The target was the HTH-type transcriptional regulator SAB2452 from Staphylococcus aureus.

Target sequence: MRKDAIENRQRIEEIAHKLFDEEGVENISMNRIAKELGIGMGTLYRHFKDKSDLCFYVIQRDLNTFITQFKQIKDDYHSDYEVMKVSLDYLLQFKIDNKTLLHCIEAGNNKLRFYQSAFYQELFDFYYDLFKSDDDIFTKFKTDMLLQSLSTSVFAFQIEHRHISIEAYRNYLLNIYLDEVERND

Starting binder: SSSPPASGRPPTRAEREYSLEEARRLGLPYLIDLAEVLLERGSEEIYQDYNDLLAEYLQQQAEEQQQ

Predicted complex (target, then binder):
């Protein structure tokens, strides 16, 4: 139906993803992407409203792949402690590997779009189910607070400004969000 | 008029229409193409890119007139 439009978007995704990975999102202009593709900037903007829109498009395959594997963790481990430890390690590594793209889609004017994303909802459901208790309001609040502490900007601040190792940060989150009975199990 | 737009706000319809008229007067296909998108969407980012390309062109013309 729109075969050539689909192929154009696939080419744009591949080139933009490569440039973003190699040089960082903030260092790549829409003009640079258009030049690498051999297309006019008007053509590029007909596909994507702005660079943020392109960031959402580019990372979507990575998000889908991550979530599929992330959700499997509950099946692979027996205790809430191991599930949380392994899932935090996996999520933090994903954020390191995709830092500039995730920072782009999580920041500023993109926050509402990100919080409404399937990715955010899947993370929320995963930890909400792990924390589930008789107090539903508290469980939602606890889950939201964990996810805020896992935002790319907060995580980066702790590593880069406070000089906390990734392993230490994960251990602090385990201590804050799991009680001692769960940790020993 | 050649008042620069205030940074950090979307261009008005009048500004977008002027940019398209300007691009057509210059006769540059790449600039016309971008100005058409600018008219339709009006984003601050597109307007900045249009003006950056225009400035590059005008600088090139000034340099060519020198020699």
């Amino acid at each position: 139906m729109r075969k050539d439009a689909i192929e154009n978007r696939q080419r744009i995704e591949e080139i933009a993803h490569k440039l973003f990975d190699e040089e960082g999102v903030e260092n790549i202009s829409m003009n640079r992407i258009a030049k690498e593709l051999g297309i006019g900037m008007g053509t590029l903007y007909r596909h994507f409203k702005d660079k943020s829109d392109l960031c959402f498009y580019v990372i979507q395959r990575d998000l889908n792949t991550f979530i599929t594997q992330f959700k499997q963790i509950k099946d692979d481990y027996h205790s809430d402690y191991e599930v949380m430890k392994v899932s935090l390690d996996y999520l933090l590594q994903f954020k390191i590997d995709n830092k500039t793209l995730l920072h782009c889609i999580e920041a500023g004017n993109n926050k509402l779009r990100f919080y409404q994303s399937a990715f955010y909802q899947e993370l929320f459901d995963f930890y909400y189910d792990l924390f589930k208790s008789d107090d539903d309001i508290f469980t939602k609040f606890k889950t939201d607070m964990l996810l805020q502490s896992l935002s790319t900007s907060v995580f980066a601040f702790q590593i880069e400004h406070r000089h906390i190792s990734i392993e230490a940060y994960r251990n602090y989150l385990l201590n804050i969000y799991l009680d001692e009975v769960e940790r020993n199990d | 008029s050649s008042s620069p737009p205030a940074s950090g706000r979307p261009p008005t319809r009048a500004e977008r229409e002027y940019s398209l008229e300007e691009a057509r007067r210059l006769g540059l296909p790449y600039l016309i193409d971008l100005a058409e998108v600018l008219l339709e969407r009006g984003s601050e980012e597109i307007y900045q890119d249009y003006n950056d390309l225009l400035a590059e062109y005008l600088q090139q013309q000034a340099e060519e007139q020198q020699q």

All structures and outcomes described here were predicted by computation, and none was measured experimentally.

The first variant combined D33E, L34A, R41T and I46L. In the starting binder, Asp33 formed a salt bridge with target Arg46, Leu34 lay against target Met41 and Tyr45, and Ile46 also touched that tyrosine. Binder Arg41 leaned on target Arg46 and hydrogen-bonded to its backbone and that of Tyr45. Predicted affinity decreased slightly, so the starting design remained the parent. No reliable binding pose emerged to explain the loss.

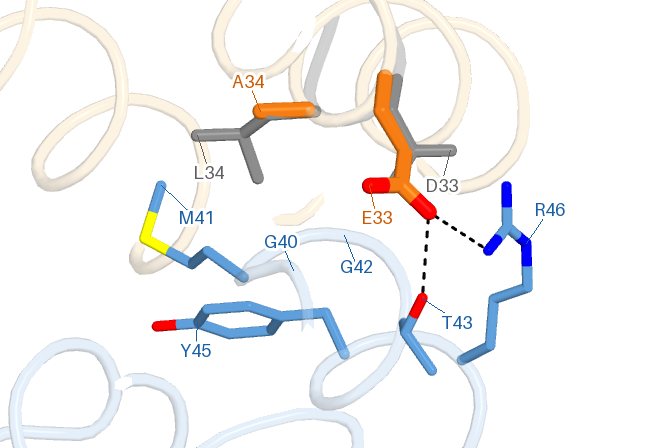
D33E and L34A near target Met41, Tyr45 and Arg46, with old side chains gray, new ones orange and target residues blue. Dashes in these pictures mark polar contacts in a single prediction; the text follows the consensus of the predictions, so the two can differ.

Next, S7P replaced a loop serine that made no lasting contact with the target. Computed binding stayed about level, and the parent was kept. Proline restricts backbone motion, but the pose was too uncertain to interpret.

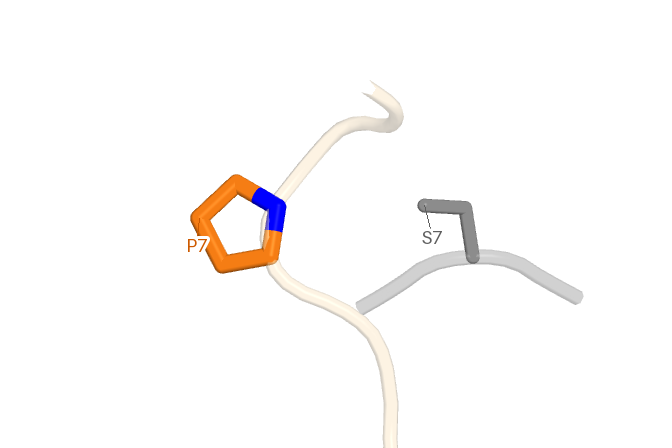
S7P, with the old binder overlaid on the new pose and no target residue nearby.

V37L, R41W, S43E and I46Y came together. Binder Val37 had rested against target Gly42 and Arg46, Arg41 had gripped the target backbone, Ser43 had grazed target Lys49, and Ile46 had touched target Tyr45. The variant roughly matched the parent in silico and was not adopted. It docked differently: Leu37 met target Asn31, while Tyr46 hydrogen-bonded to that asparagine and touched target Met41. Trp41 and Glu43 found no consistent partner. The bulkier side chains may have favored this alternative arrangement.

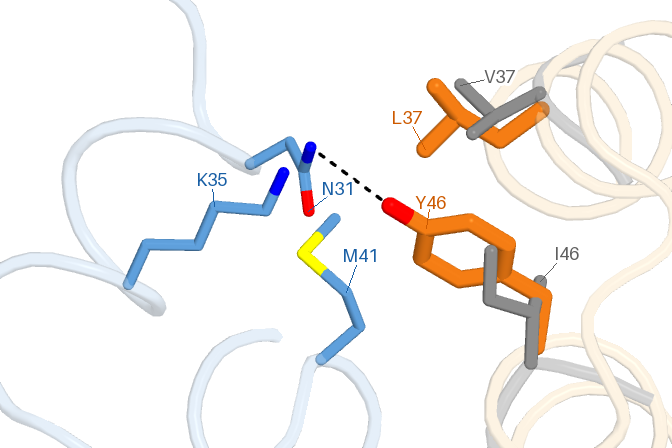
I46Y and V37L near target Asn31, Lys35 and Met41, with the old binder overlaid on the new pose.

Another variant carried E36N, V37Q, R41Y and I46S. Binder Glu36 had only brushed target Arg46, whereas the other three residues engaged the patch formed by target Gly42, Tyr45 and Arg46. Computed binding went down, and the parent stayed. The binder could not be placed reliably, though making Val37 and Ile46 polar plausibly removed useful hydrophobic surface.

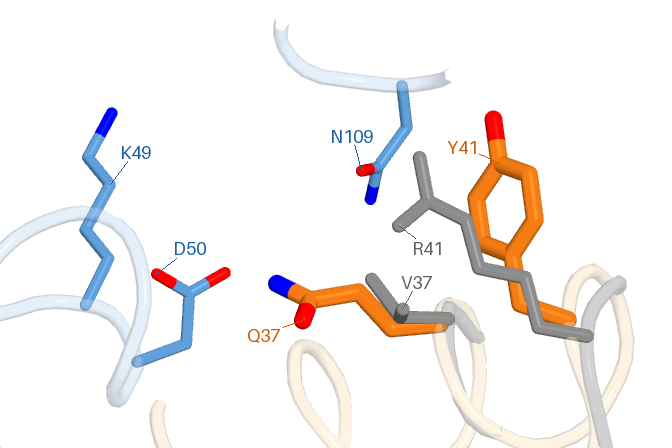
R41Y and V37Q near target Lys49, Asp50 and Asn109, with the old binder overlaid on the new pose.

L58Q changed a leucine in the binder's third helix that had no stable target contact. Predicted affinity increased, and this variant became the parent. Gln58 did not engage the target either, so contacts did not explain the gain. A polar, helix-friendly side chain may simply have suited the site better.

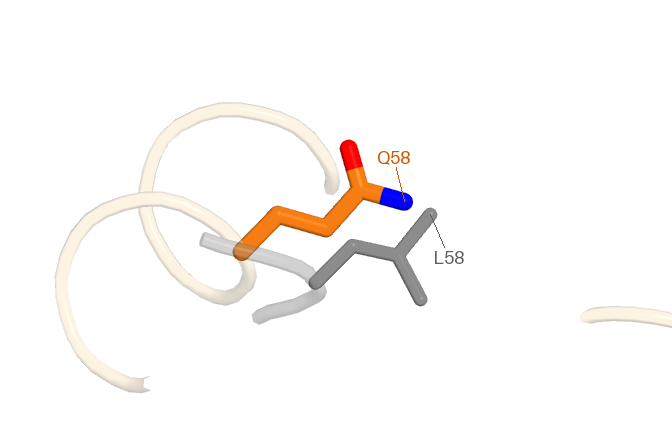
L58Q, with no target residue close enough to show.

R41Y was then tested alone, replacing the second-helix arginine that hydrogen-bonded to the backbone of target Tyr45. It underperformed the parent in silico and was dropped. Tyr41 kept that bond and touched target Lys49, and binder Ser1 gained backbone bonds to target Val25 and Glu26. However, binder Glu45 lost its hydrogen bond to the backbone of target Lys51, suggesting that the ring disturbed the neighboring fit.

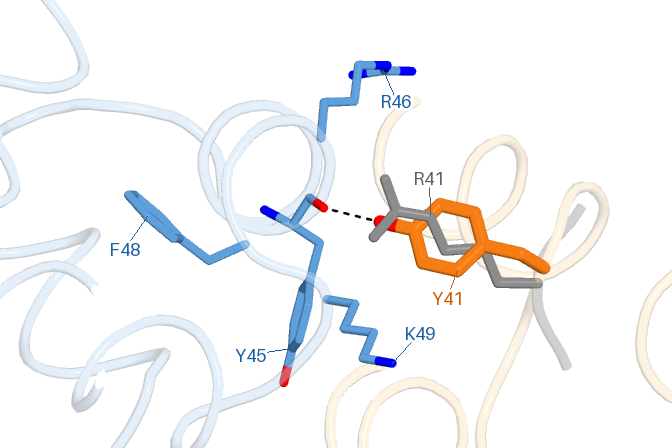
R41Y beside target Tyr45, Arg46, Phe48 and Lys49.

The next set was P5S, A6S, L34A and R41I. Loop residues Pro5 and Ala6 had no regular target partners, Leu34 touched target Met41 and Tyr45, and Arg41 bonded to the latter's backbone. Predicted affinity was essentially unchanged, leaving the parent in place. Ala34 reached only target Met41, and Ile41 lay against target Tyr45. Binder Val37 and Leu53 lost touch with target Arg46 and Met41, respectively. Possibly in compensation, binder Asp33 bonded to the backbone of target Met41 and Gly42, and binder Glu40 formed a salt bridge with target Arg46.

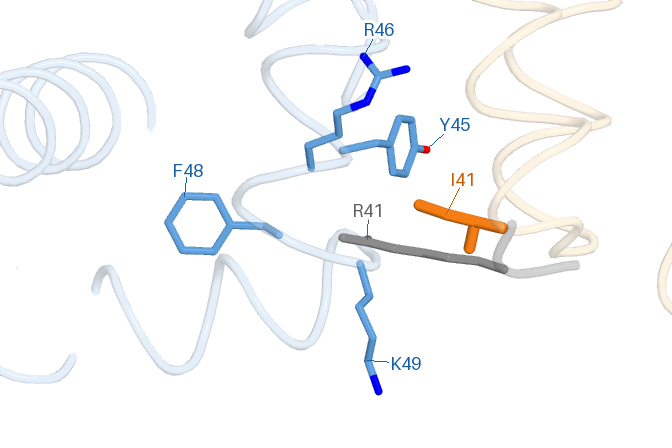
R41I beside target Tyr45, Arg46, Phe48 and Lys49.

S3P, A6E, S19A and L28S altered three loop residues and Ser19 in the first helix, none in sustained contact with the target. Computed binding went up, and all four were carried forward. The new residues stayed off the interface, but binder Tyr30 now touched target Gly40, while binder Asp33 met target Gly42 and hydrogen-bonded to the backbone of target Thr43. The benefit was probably indirect, perhaps a better-seated second helix, and no single mutation could be credited.

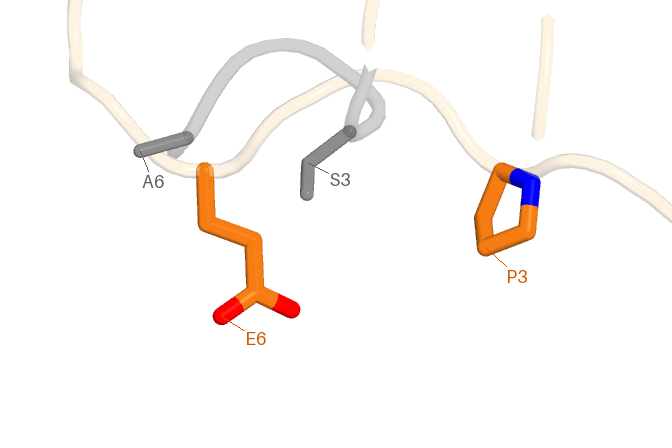
S3P and A6E, with the old binder overlaid on the new pose and no target residue nearby.

L34R, V37Q, E45H and I46V followed. Binder Leu34, Val37 and Ile46 had together covered target Met41, Gly42, Tyr45 and Arg46. Binder Glu45 had hydrogen-bonded to target Tyr45 and the Lys51 backbone, while sitting against the like-charged target Asp50. This combination was expected to hurt binding severely and was discarded. No dependable pose was found. Any relief of charge repulsion was presumably outweighed by disrupting the nonpolar patch and replacing the glutamate's hydrogen-bonding group.

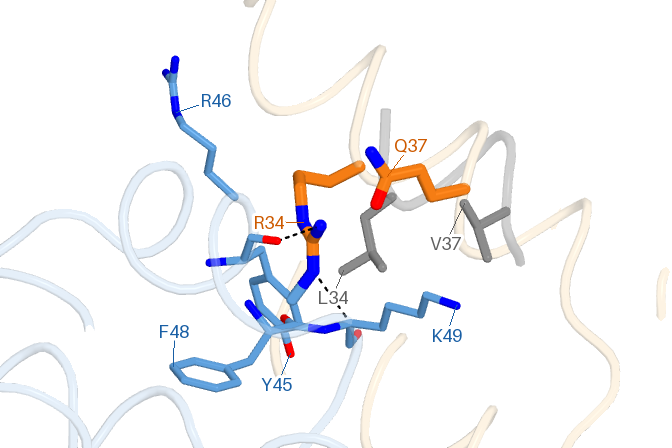
L34R and V37Q near target Tyr45, Arg46, Phe48 and Lys49, with the old binder overlaid on the new pose.

R41Q put a shorter, neutral side chain in place of the arginine bonded to the backbone of target Tyr45. Predicted affinity decreased sharply, so arginine stayed. Gln41 preserved that bond and binder Asp33 gained one to the target Gly42 backbone, but binder Glu45 lost its hydrogen bond to target Tyr45. As with R41Y, disturbing Glu45 may have mattered. Lost charge alone seemed an incomplete explanation, since combinations containing Trp41 or Ile41 had held level.

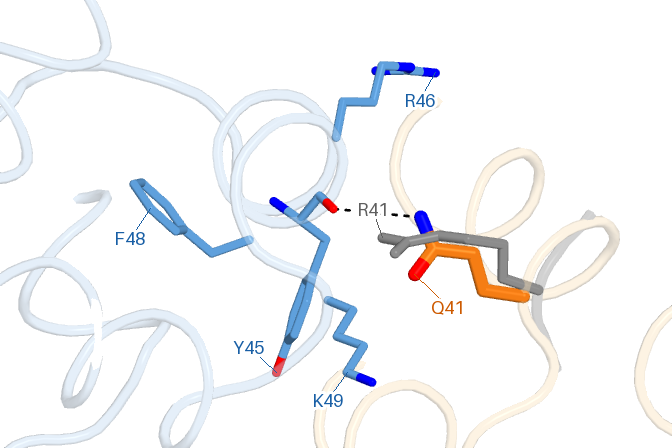
R41Q beside target Tyr45, Arg46, Phe48 and Lys49.

S2P and S7P in the N-terminal loop were joined by Q48R and Y50W in the third helix. None of the original residues consistently touched the target. The variant outperformed the parent in silico and replaced it. The new side chains also lacked stable target contacts, although binder Glu45 now nestled against target Tyr45. A stiffer loop or adjusted helix might have been responsible, but S7P alone had been neutral earlier, and the others were never isolated.

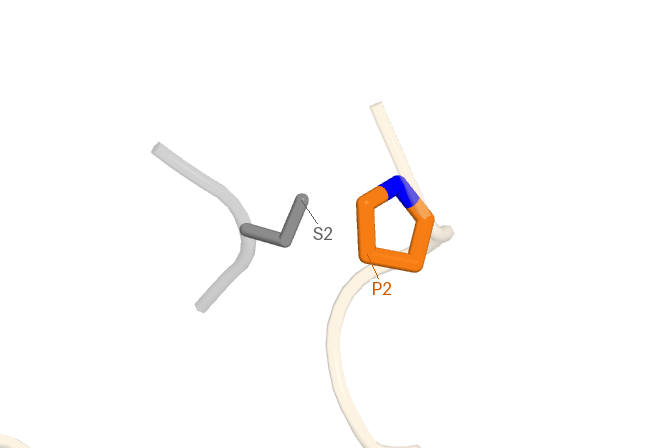
S2P, with the old binder overlaid on the new pose and no target residue nearby.

Then came P10R, V37A, I46L and D49E. Loop residue Pro10 had no persistent target contact, Val37 touched target Gly42 and Arg46, and Ile46 touched target Tyr45. Binder Asp49 lay against target Met41 and Tyr45, hydrogen-bonding to the tyrosine. Computed binding went down steeply, and the parent was retained. Without a trustworthy pose the cause was unclear, but shrinking Val37 and lengthening Asp49 could have spoiled a close fit.

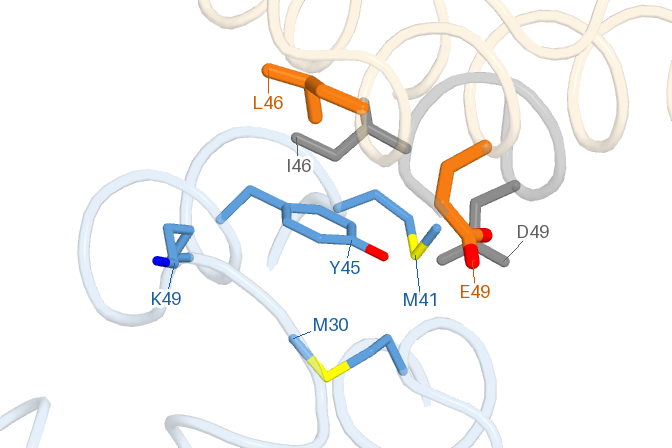
D49E and I46L near target Met30, Met41, Tyr45 and Lys49, with the old binder overlaid on the new pose.

N51H exchanged a third-helix asparagine that had no settled target partner. It was expected to make little difference and was not kept. His51 likewise stayed out of the interface, which probably explained the tolerance.

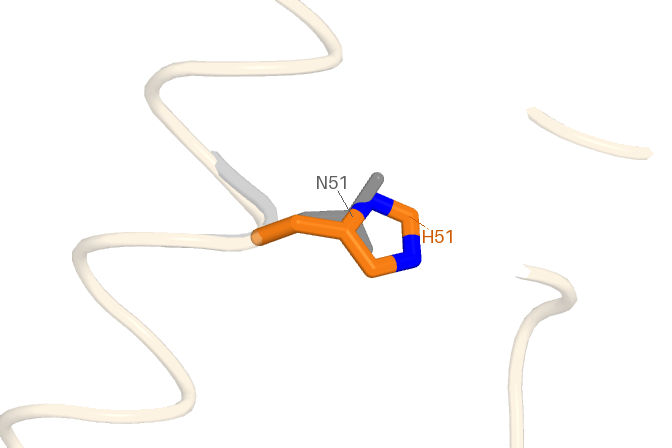
N51H, with no target residue close enough to show.

I46L, on its own, swapped the binder isoleucine resting against target Tyr45 for its isomer. Predicted affinity decreased, and isoleucine was retained. Leu46 still touched the tyrosine, but binder Tyr30 lost contact with target Gly40, and binder Asp33 with target Gly42 and Thr43. Moving the side chain's branch point may have shifted how the binder sat.

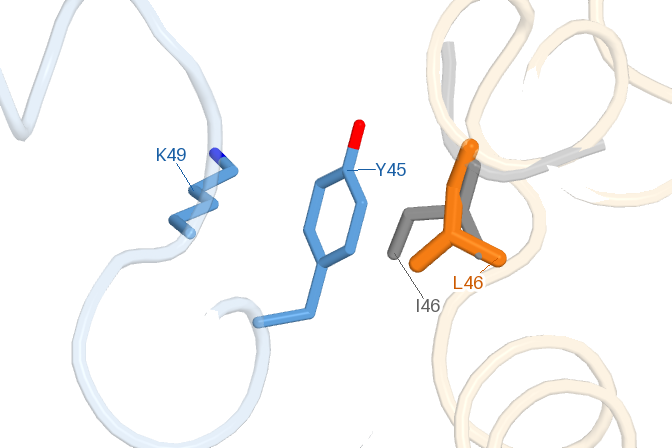
I46L beside target Tyr45 and Lys49.

The best design overall accumulated L58Q, then S3P, A6E, S19A and L28S, and finally S2P, S7P, Q48R and Y50W. It far outperformed the starting binder in silico, with an interface modelled at moderate confidence.

Final binder: SPPPPEPGRPPTRAEREYALEEARRLGSPYLIDLAEVLLERGSEEIYRDWNDLLAEYQQQQAEEQQQ

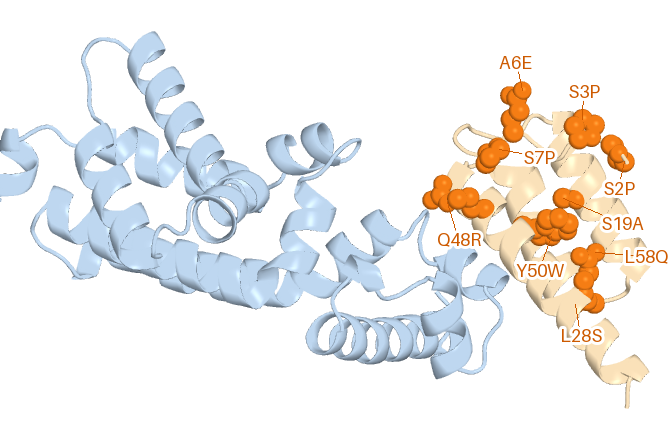
The final complex, with the target pale blue, the binder pale orange and side chains that differ from the start as orange spheres.

The predictions favored a binder that covered target Met41, Gly42 and Tyr45 with aliphatic side chains: Leu34, Val37, Leu53 and Ile46, where even leucine did worse. Binder Tyr30 extended this cover to target Gly40. Around that patch they favored acidic binder residues, with Asp33 and Glu36 pairing with target Arg46, Glu56 pairing with target Lys35, and Glu45 and Asp49 hydrogen-bonding to target Tyr45. Binder Arg41 completed the interface by bonding to the backbone of target Tyr45 and Lys49.

The predictions argued against tyrosine or glutamine at binder position 41 and, on evidence from combined mutations only, against making the nonpolar patch polar. They favored preserving the contacting residues and refining the binder elsewhere, since every computed gain came from mutations outside the interface.